# Substitutions in a minibinder against FliT

The target is the flagellar protein FliT from Lachnospiraceae, possibly one domain of it: MEQGTNYINIMKDSLQKKIIVLDKIMDVNRKQAEIIKDIKTNMADYEKTLDEKQVLIDELNLLDDGFQALYSRVEQEISVHKNEHAEEIKEMQKCIALITDKSVEIQEVEEKNRQIISQQFSLFKQEVKKFKQNKRAAGQYYDTMQKTNYISPQFLDQKK

The starting binder, 64 residues long: MSKFRIKPPGETPEEAFERLVLWQEETPEEIAEKAGISKSEKRFLEQFAGDDETAKAILELYER

Backbone model:
């Protein structure tokens, strides 16, 4: 049936679009890997990449839903006419293999980035703790100094 | 929608960093599952893969 050929090509196109989305997710993960080297100055950029990735993940869900809906409707017809669709079926199997490979690569980069982020947060918490201790000590010293002389505002500056 | 996607008013820099660290609640494995083959793509492979060794390896990866 000619409609079976249209449906299998639409399903193949959906898998190809999924591969493109996975490549975009990897691009976001590479961008994140650079941002997290100095997350304290790049928090806004990092937050933007989280939003970007979520949009891409939502797109994967839509592509998966669309593939499921179409496949459930035409599964039997494609099975009966398997030989007529042999080339398209083989191309779809290659797409599925590529999706699998890319998902493994995504996991590896996700693990690496999560380790770095956890380390950066631990260091940030230590810096905040030291800053609060120094601010308390500086405030105490500043109160004493104001009774005798003026101190520079940059002593109280919290910027790096 | 994750609760860590919403910026609370008066957020300190430490609170912002913590929220962003926790923003993506999924583990790397859970992200990879979402990025991997769906149930319907798995069914397609099961139905049509025949004796293909690559298809068998993929199906073994997703068996749990």
């Amino acid at each position: 049936m000619e409609q079976g050929t249209n449906y299998i090509n639409i399903m193949k196109d959906s898998l190809q679009k999924k591969i493109i989305v996975l490549d975009k997710i990897m691009d976001v993960n590479r961008k994140q890997a650079e941002i997290i080297k100095d997350i304290k100055t790049n928090m806004a950029d990092y937050e933007k990449t989280l939003d970007e990735k979520q949009v891409l993940i939502d797109e994967l869900n839509l592509l998966d839903d669309g593939f499921q809906a179409l496949y459930s409707r035409v599964e039997q017809e494609i099975s009966v006419h398997k030989n007529e669709h042999a080339e398209e079926i083989k191309e779809m199997q290659k797409c599925i293999a590529l999706i699998t490979d890319k998902s493994v690569e995504i996991q590896e980069v996700e693990e690496k980035n999560r380790q770095i982020i956890s380390q950066q947060f631990s260091l940030f918490k230590q810096e905040v703790k030291k800053f609060k201790q120094n601010k308390r000590a500086a405030g105490q010293y500043y109160d004493t100094m104001q009774k005798t002389n003026y101190i520079s505002p940059q002593f109280l500056d919290q910027k790096k | 929608m994750s609760k860590f996607r919403i910026k609370p008013p008066g957020e300190t820099p430490e609170e912002a960093f913590e929220r962003l660290v926790l923003w993506q609640e999924e583990t790397p494995e859970e992200i990879a599952e979402k990025a991997g083959i769906s149930k319907s793509e798995k069914r397609f492979l099961e139905q049509f893969a025949g004796d293909d060794e690559t298809a068998k390896a993929i199906l073994e990866l997703y068996e749990r």

The site runs along FliT's helices and mixes nonpolar patches with charged residues. The binder meets it with three helices and their adjoining loops. All structures and binding effects described here come from prediction, not experiment. Each mutant is built on and compared with the reference, the best design so far. Substitutions always belong to the binder, and target residues are marked as such.

## Mutant 1

What follows from phenylalanine in place of Glu29, aspartate in place of Ile31 and valine in place of Gln47? In helix 1, Glu29 lies near the target's like-charged Glu111, and Ile31 rests on target Glu110. Gln47, in helix 2, makes little contact.

The mutant ranks lower. Phe29 gains packing around FliT's Leu22 and Ile106, and Val47's backbone bonds to FliT's Lys82, but Asp31 has no steady partner. An acid may be unwelcome so near target Glu110.

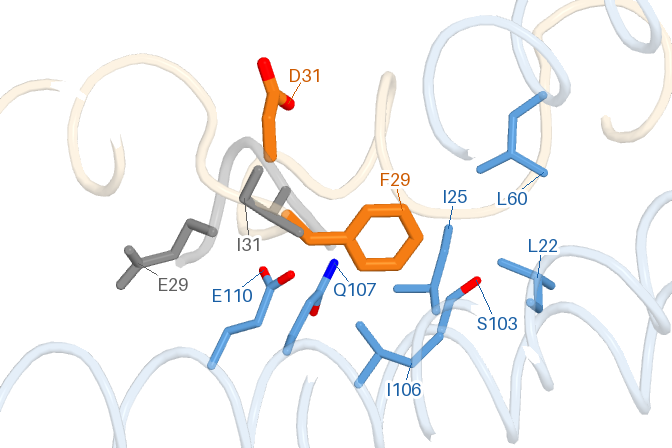
Phe29 and Asp31 near target Leu22, Ile106 and Glu110, with the old binder overlaid on the new pose; old side chains are gray, new ones orange and target residues blue. Here and below, any dashes link polar atoms that lie close in one sampled model; a bond that most other predictions lack is treated as absent in the text.

## Mutant 2

How does the binder fare with tyrosine in place of Thr27, serine in place of Ala35 and glutamate in place of Thr54? Ala35 sits on FliT's Ser103, while Thr27 and, in helix 3, Thr54 only graze the target.

It is expected to be a stronger binder and becomes the reference. Tyr27 lies along target Leu50, Lys53 and Ile57 and hydrogen-bonds to target Gln54. Ser35 bonds to FliT's Ser103, and Glu54 meets FliT's Ala97. The added packing and polar pairing plausibly share the credit.

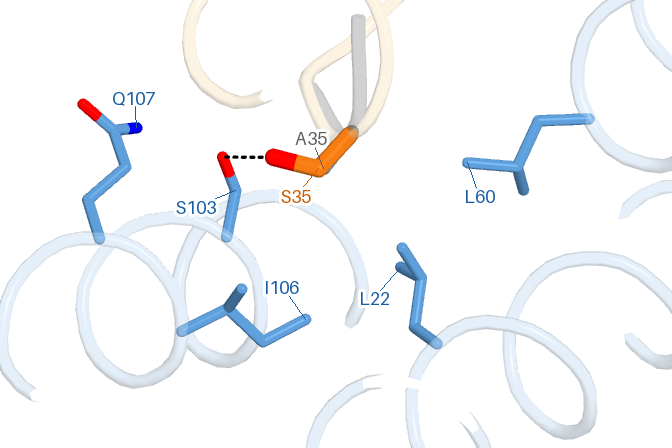
Serine in place of Ala35, near target Ser103 and Ile106.

## Mutant 3

What about tyrosine in place of Phe17, leucine in place of Arg19 and alanine in place of Asp52? Phe17 nestles among FliT's Ile39, Met43, Phe121 and Phe124. Arg19 forms a salt bridge with target Glu47, and Asp52, in a loop, brushes target Gln93.

The calculation strongly disfavors this mutant and cannot place it reliably. Burying a hydroxyl or losing the salt bridge could be costly, but there are no contacts to check.

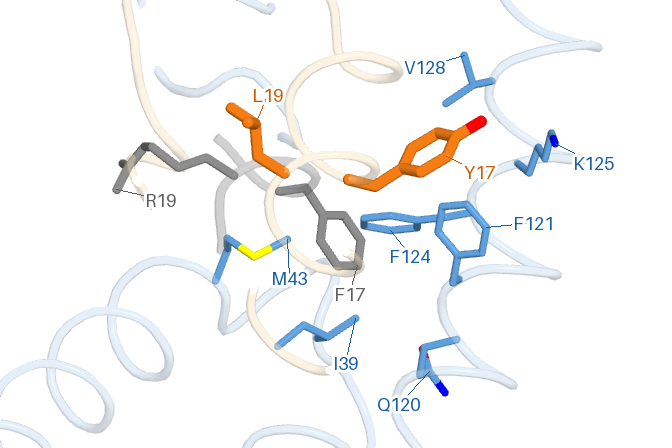
Tyrosine in place of Phe17 and leucine in place of Arg19, with target Met43, Phe121 and Phe124.

## Mutant 4

What happens with lysine in place of both Phe17 and Glu18, and valine in place of Ala32? The first two contact FliT's Phe121, and Ala32 skims FliT's Gln107.

The modelled interaction gets weaker. Val32 settles against target Gln107, but Lys18 is nearly free and Lys17 keeps only target Met43 and Phe124. A flexible, charged chain is probably a poor replacement for a ring in this oily patch.

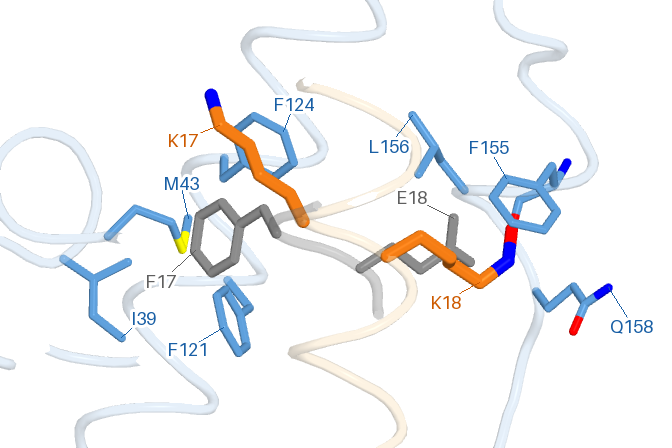
Lysines in place of Phe17 and Glu18, with target Met43, Phe121 and Phe124.

## Mutant 5

What is the effect of alanine in place of both Ser35 and Ser40, and glycine in place of Asp52? Ser35 bonds to target Ser103, Ser40 lies against target Phe67 and Gln68, and Asp52 is peripheral.

This mutant ranks lower. Ala40 keeps the same neighbours and Gly52 has none, while Ala35 loses the hydrogen bond and sits loosely. That suggests the serine hydroxyl is useful, though glycine may also loosen the loop.

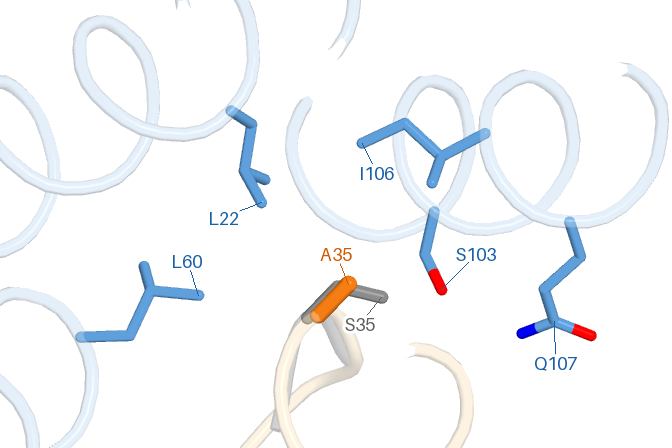
Alanine in place of Ser35, near target Leu22, Ser103 and Ile106.

## Mutant 6

What comes of threonine in place of Lys34, lysine in place of Ile37 and isoleucine in place of Leu45? Lys34 touches FliT's Ile57 and bonds to its Asn61. Ile37, in a loop, and Leu45 both cover FliT's Ile96.

A much weaker binder is expected, and the pose shifts. Ile45 keeps its partners, but Thr34 now bonds to target Glu110 and Lys37 leaves target Ile96. Trading a nonpolar contact for a charge may help displace the binder.

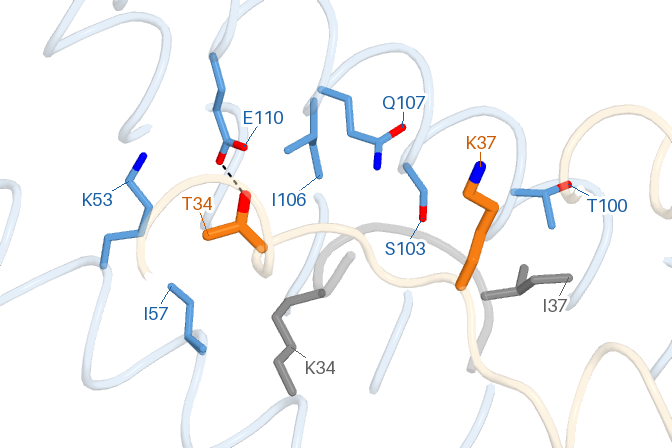
Thr34 and Lys37 with target Ile57, Ser103 and Glu110, the old binder overlaid on the new pose.

## Mutant 7

Where do arginine in place of Ala16, alanine in place of Gln24 and tyrosine in place of Leu61 lead? Ala16 has no lasting contact, Gln24 bonds to target Gln32, Tyr46 and Glu110, and Leu61 scarcely reaches target Thr100.

The calculation favors this mutant, which becomes the reference. Arg16 forms a salt bridge with FliT's Glu47, as does the unchanged binder residue Lys7. Ala24 fits against target Tyr46 and Phe121, and Tyr61 covers target Thr100 and Val104. Charge pairing and packing apparently outweigh the lost hydrogen bonds, though no substitution is tested alone.

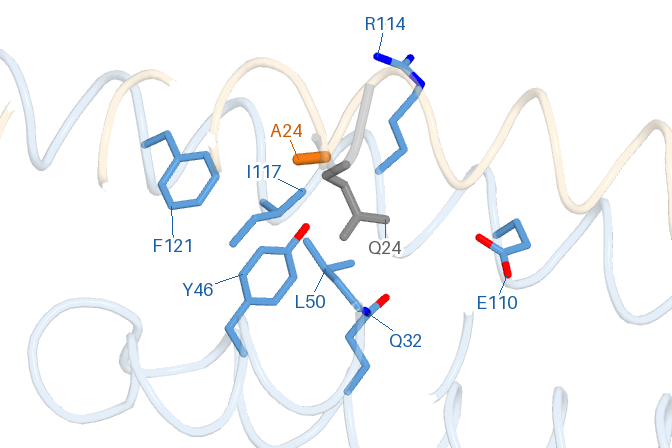
Alanine in place of Gln24, with target Gln32, Tyr46, Glu110 and Phe121.

## Mutant 8

What results from lysine in place of Arg16, phenylalanine in place of Tyr27 and asparagine in place of Asp52? Arg16 pairs with target Glu47, Tyr27 packs around and bonds to target Gln54, and Asp52 hardly meets FliT.

The mutant ranks far lower, with no trustworthy pose. Phenylalanine lacks tyrosine's hydroxyl, and lysine offers fewer hydrogen bonds than arginine. Asp52 also changes in mutant 3, so it might support the binder's fold, although glycine there still yields a pose.

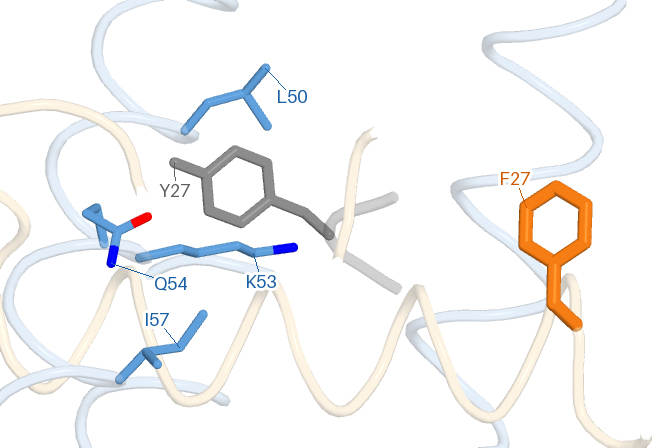
Phenylalanine in place of Tyr27, overlaid on the reference pose beside target Leu50, Gln54 and Ile57.

## Mutant 9

How do phenylalanine in place of Val21, glutamine in place of Glu41 and glutamate in place of Arg43 compare? Val21 touches target Phe121, and Arg43 target Tyr71. Glu41 lies on FliT's Leu15 and Phe67 and forms a salt bridge with its Lys18, close to its like-charged Asp64.

The ranking is about level, so the reference stays. Phe21 adds target Ile117 and Ser118, and Glu43 keeps target Tyr71. Gln41 hydrogen-bonds to both target Lys18 and Asp64, perhaps offsetting the lost salt bridge by relieving repulsion.

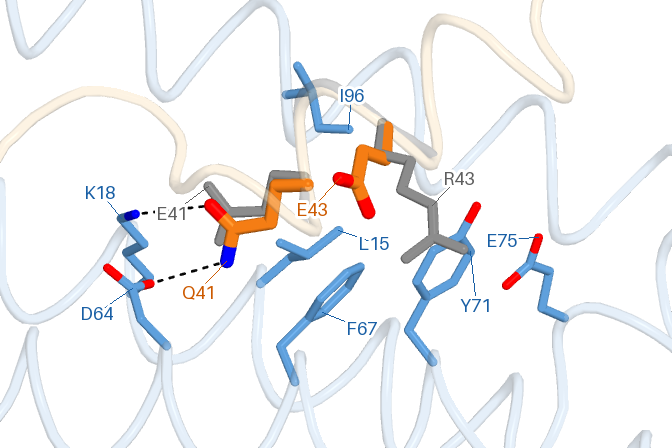
Glutamine in place of Glu41 and glutamate in place of Arg43, with target Lys18, Asp64 and Tyr71.

## Mutant 10

What if leucine stands in place of Glu14, alanine in place of Pro28 and glutamine in place of Glu41? Glu14 has no steady partner, Pro28 leans on target Arg114, and Glu41 pairs with target Lys18.

The modelled interaction is essentially unchanged, and nothing is carried forward. Leu14 reaches FliT's Phe121 and Phe124, Ala28 loses FliT's Arg114, and Gln41 repeats its hydrogen bonds. Gains and losses may cancel.

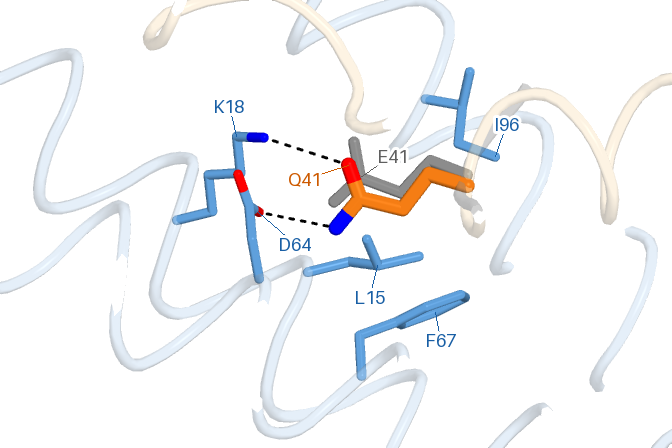
Glutamine in place of Glu41, near target Lys18, Asp64 and Phe67.

## Mutant 11

What changes with histidine in place of Ser2, valine in place of Ser35 and asparagine in place of Ser38? Ser2 and Ser35 bond to target Asn61 and Ser103 respectively, and Ser38 touches target Asp64.

The calculation disfavors the combination. Asn38 gains a bond to FliT's Asp64, but His2 loses contact, and Val35 packs near FliT's Leu22 without a hydrogen bond. The two lost serine bonds may outweigh these gains.

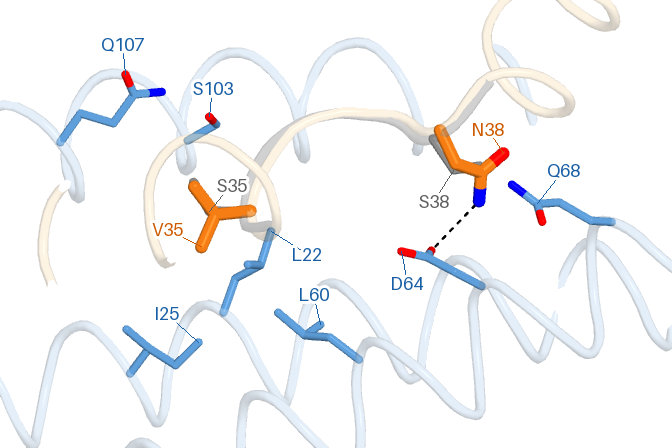
Valine in place of Ser35 and asparagine in place of Ser38, with target Leu22, Asp64 and Ser103.

## Mutant 12

How does FliT receive serine in place of Phe17, threonine in place of Ser35 and leucine in place of Gln47? Phe17 fills the patch around target Phe121, Ser35 bonds to target Ser103, and Gln47 to target Tyr71.

The modelled interaction gets much weaker. Ser17 merely grazes FliT's Met43, Thr35 bonds to FliT's Ser103 through the backbone, and Leu47 exchanges the bond to target Tyr71 for a backbone bond to target Lys82. The vacated aromatic patch is the likeliest cause.

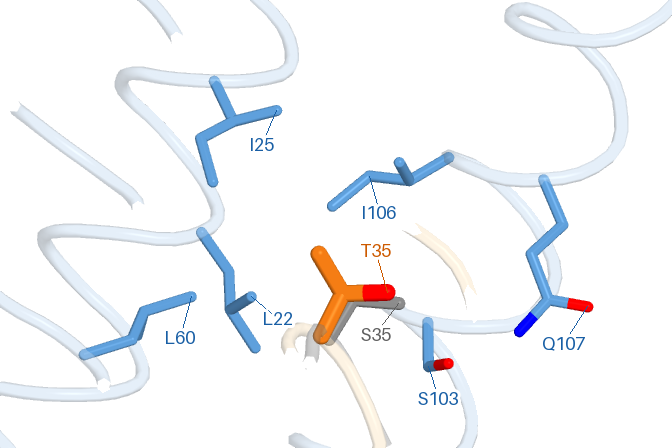
Threonine in place of Ser35, near target Leu22, Ser103 and Ile106.

## Mutant 13

What do histidine in place of Arg16 and arginine in place of both Glu30 and Glu41 bring? Arg16 and Glu41 form salt bridges with target Glu47 and Lys18 respectively, and Glu30 touches target Ile57.

This is expected to be a far weaker binder. Arg30 adds a bond to FliT's Gln54, but His16 offers FliT's Glu47 a hydrogen bond instead of a salt bridge. Arg41 pairs with target Asp64 while facing the positive target Lys18. Poorer charge matching is a plausible reason.

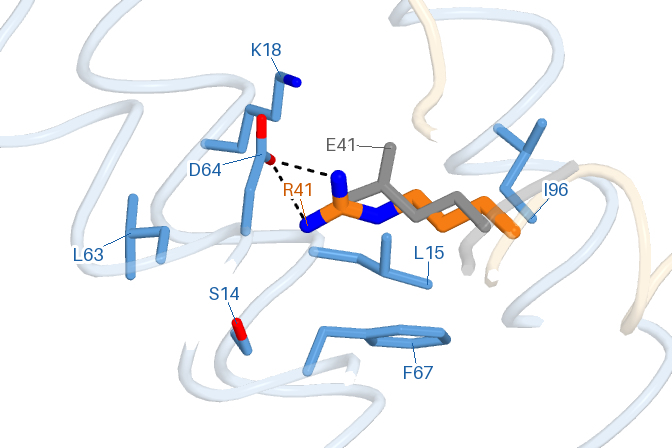
Arginine in place of Glu41, near target Lys18, Asp64 and Phe67.

## Mutant 14

What is the outcome with valine in place of Glu18, tyrosine in place of Glu41 and methionine in place of Tyr61? The glutamates pair with target Lys125 and Lys18 respectively, and Tyr61 spans target Thr100 and Val104.

The mutant ranks lower. Val18 makes little contact, Tyr41 bonds to FliT's Asp64, and Met61 loses FliT's Val104. Giving up both salt bridges and some packing probably explains the drop.

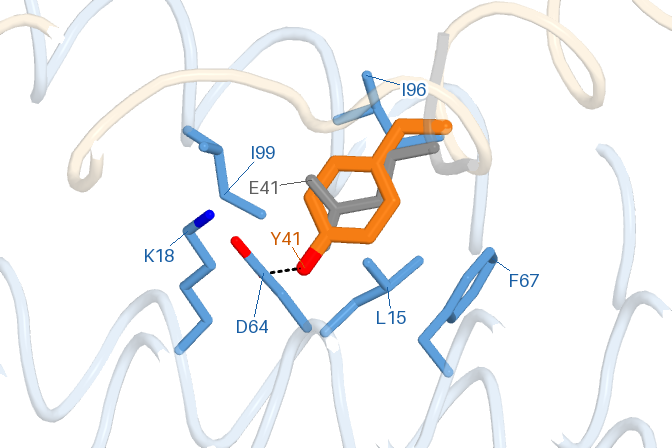
Tyrosine in place of Glu41, near target Leu15, Lys18 and Asp64.

## Mutant 15

What about tyrosine in place of Trp23, glutamine in place of Glu41 and leucine in place of Phe48? Trp23 rests on target Leu50, Glu41 pairs with target Lys18, and Phe48 sits among target Tyr71, Ile78, Ser79, Lys82 and Ile89.

Predicted binding weakens. Tyr23 keeps FliT's Leu50 and bonds to its Asp51, whereas Leu48 no longer reaches its Tyr71, Ile78 or Ser79. Gln41 bonds as in mutants 9 and 10, which hold level, so the underfilled pocket is the main suspect.

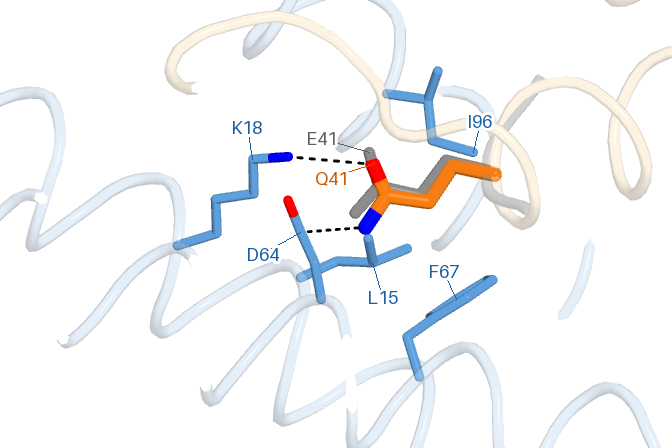
Glutamine in place of Glu41, with target Leu15, Lys18 and Asp64.

## Mutant 16

What follows from histidine in place of Tyr27, tyrosine in place of Ile58 and glutamine in place of Tyr62? Tyr27 bonds to target Gln54, Ile58 covers target Ile96 and Ala97, and Tyr62 touches and bonds to target Thr100.

The calculation disfavors this mutant. His27 preserves most of the tyrosine's contacts, but neither Tyr58 nor Gln62 holds onto FliT, suggesting that the cost lies in helix 3.

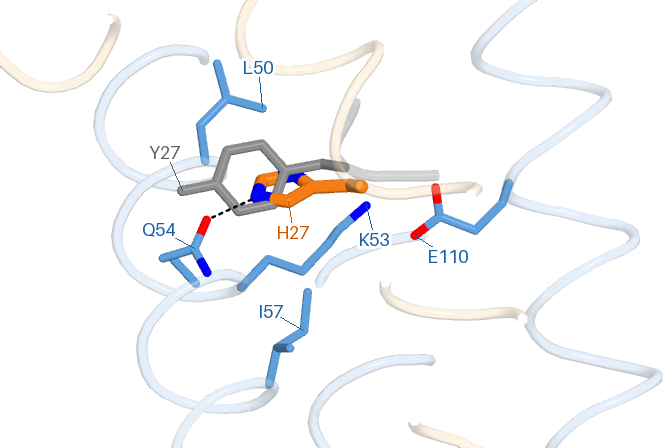
Histidine in place of Tyr27, near target Leu50, Gln54 and Ile57.

## What FliT asks of a binder

The best design is mutant 7, which also carries the substitutions of mutant 2 and is expected to bind more strongly than the start: MSKFRIKPPGETPEERFERLVLWAEEYPEEIAEKSGISKSEKRFLEQFAGDDEEAKAILEYYER

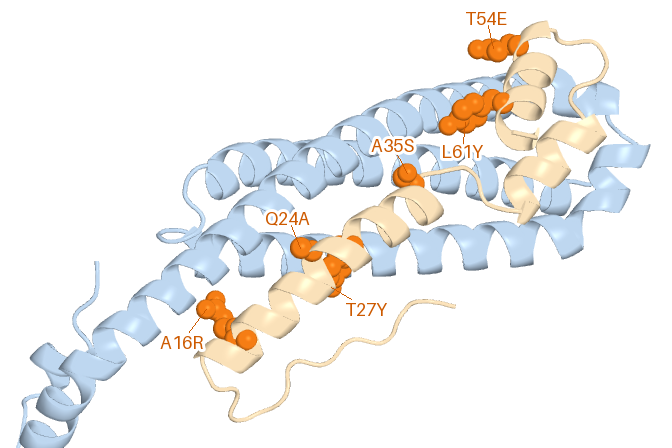
The final complex, with the target pale blue, the binder pale orange and side chains that differ from the start as orange spheres.

Because substitutions come in groups, each position's role is an inference. The predictions favor phenylalanine at binder positions 17 and 48, filling the patches around target Phe121 and Ile89. They favor tyrosine at 27, beside target Gln54, and at 61 and 62, over target Thr100, with isoleucine at 37 and 58 covering target Ile96.

Among polar contacts, they favor arginines at 16 and 19 facing target Glu47, a small serine at 35 for target Ser103, and glutamate at 41 between target Lys18 and Asp64, where glutamine appears tolerable. They disfavor shrinking the aromatic anchors, putting charges into nonpolar contacts and facing target Lys18 with arginine.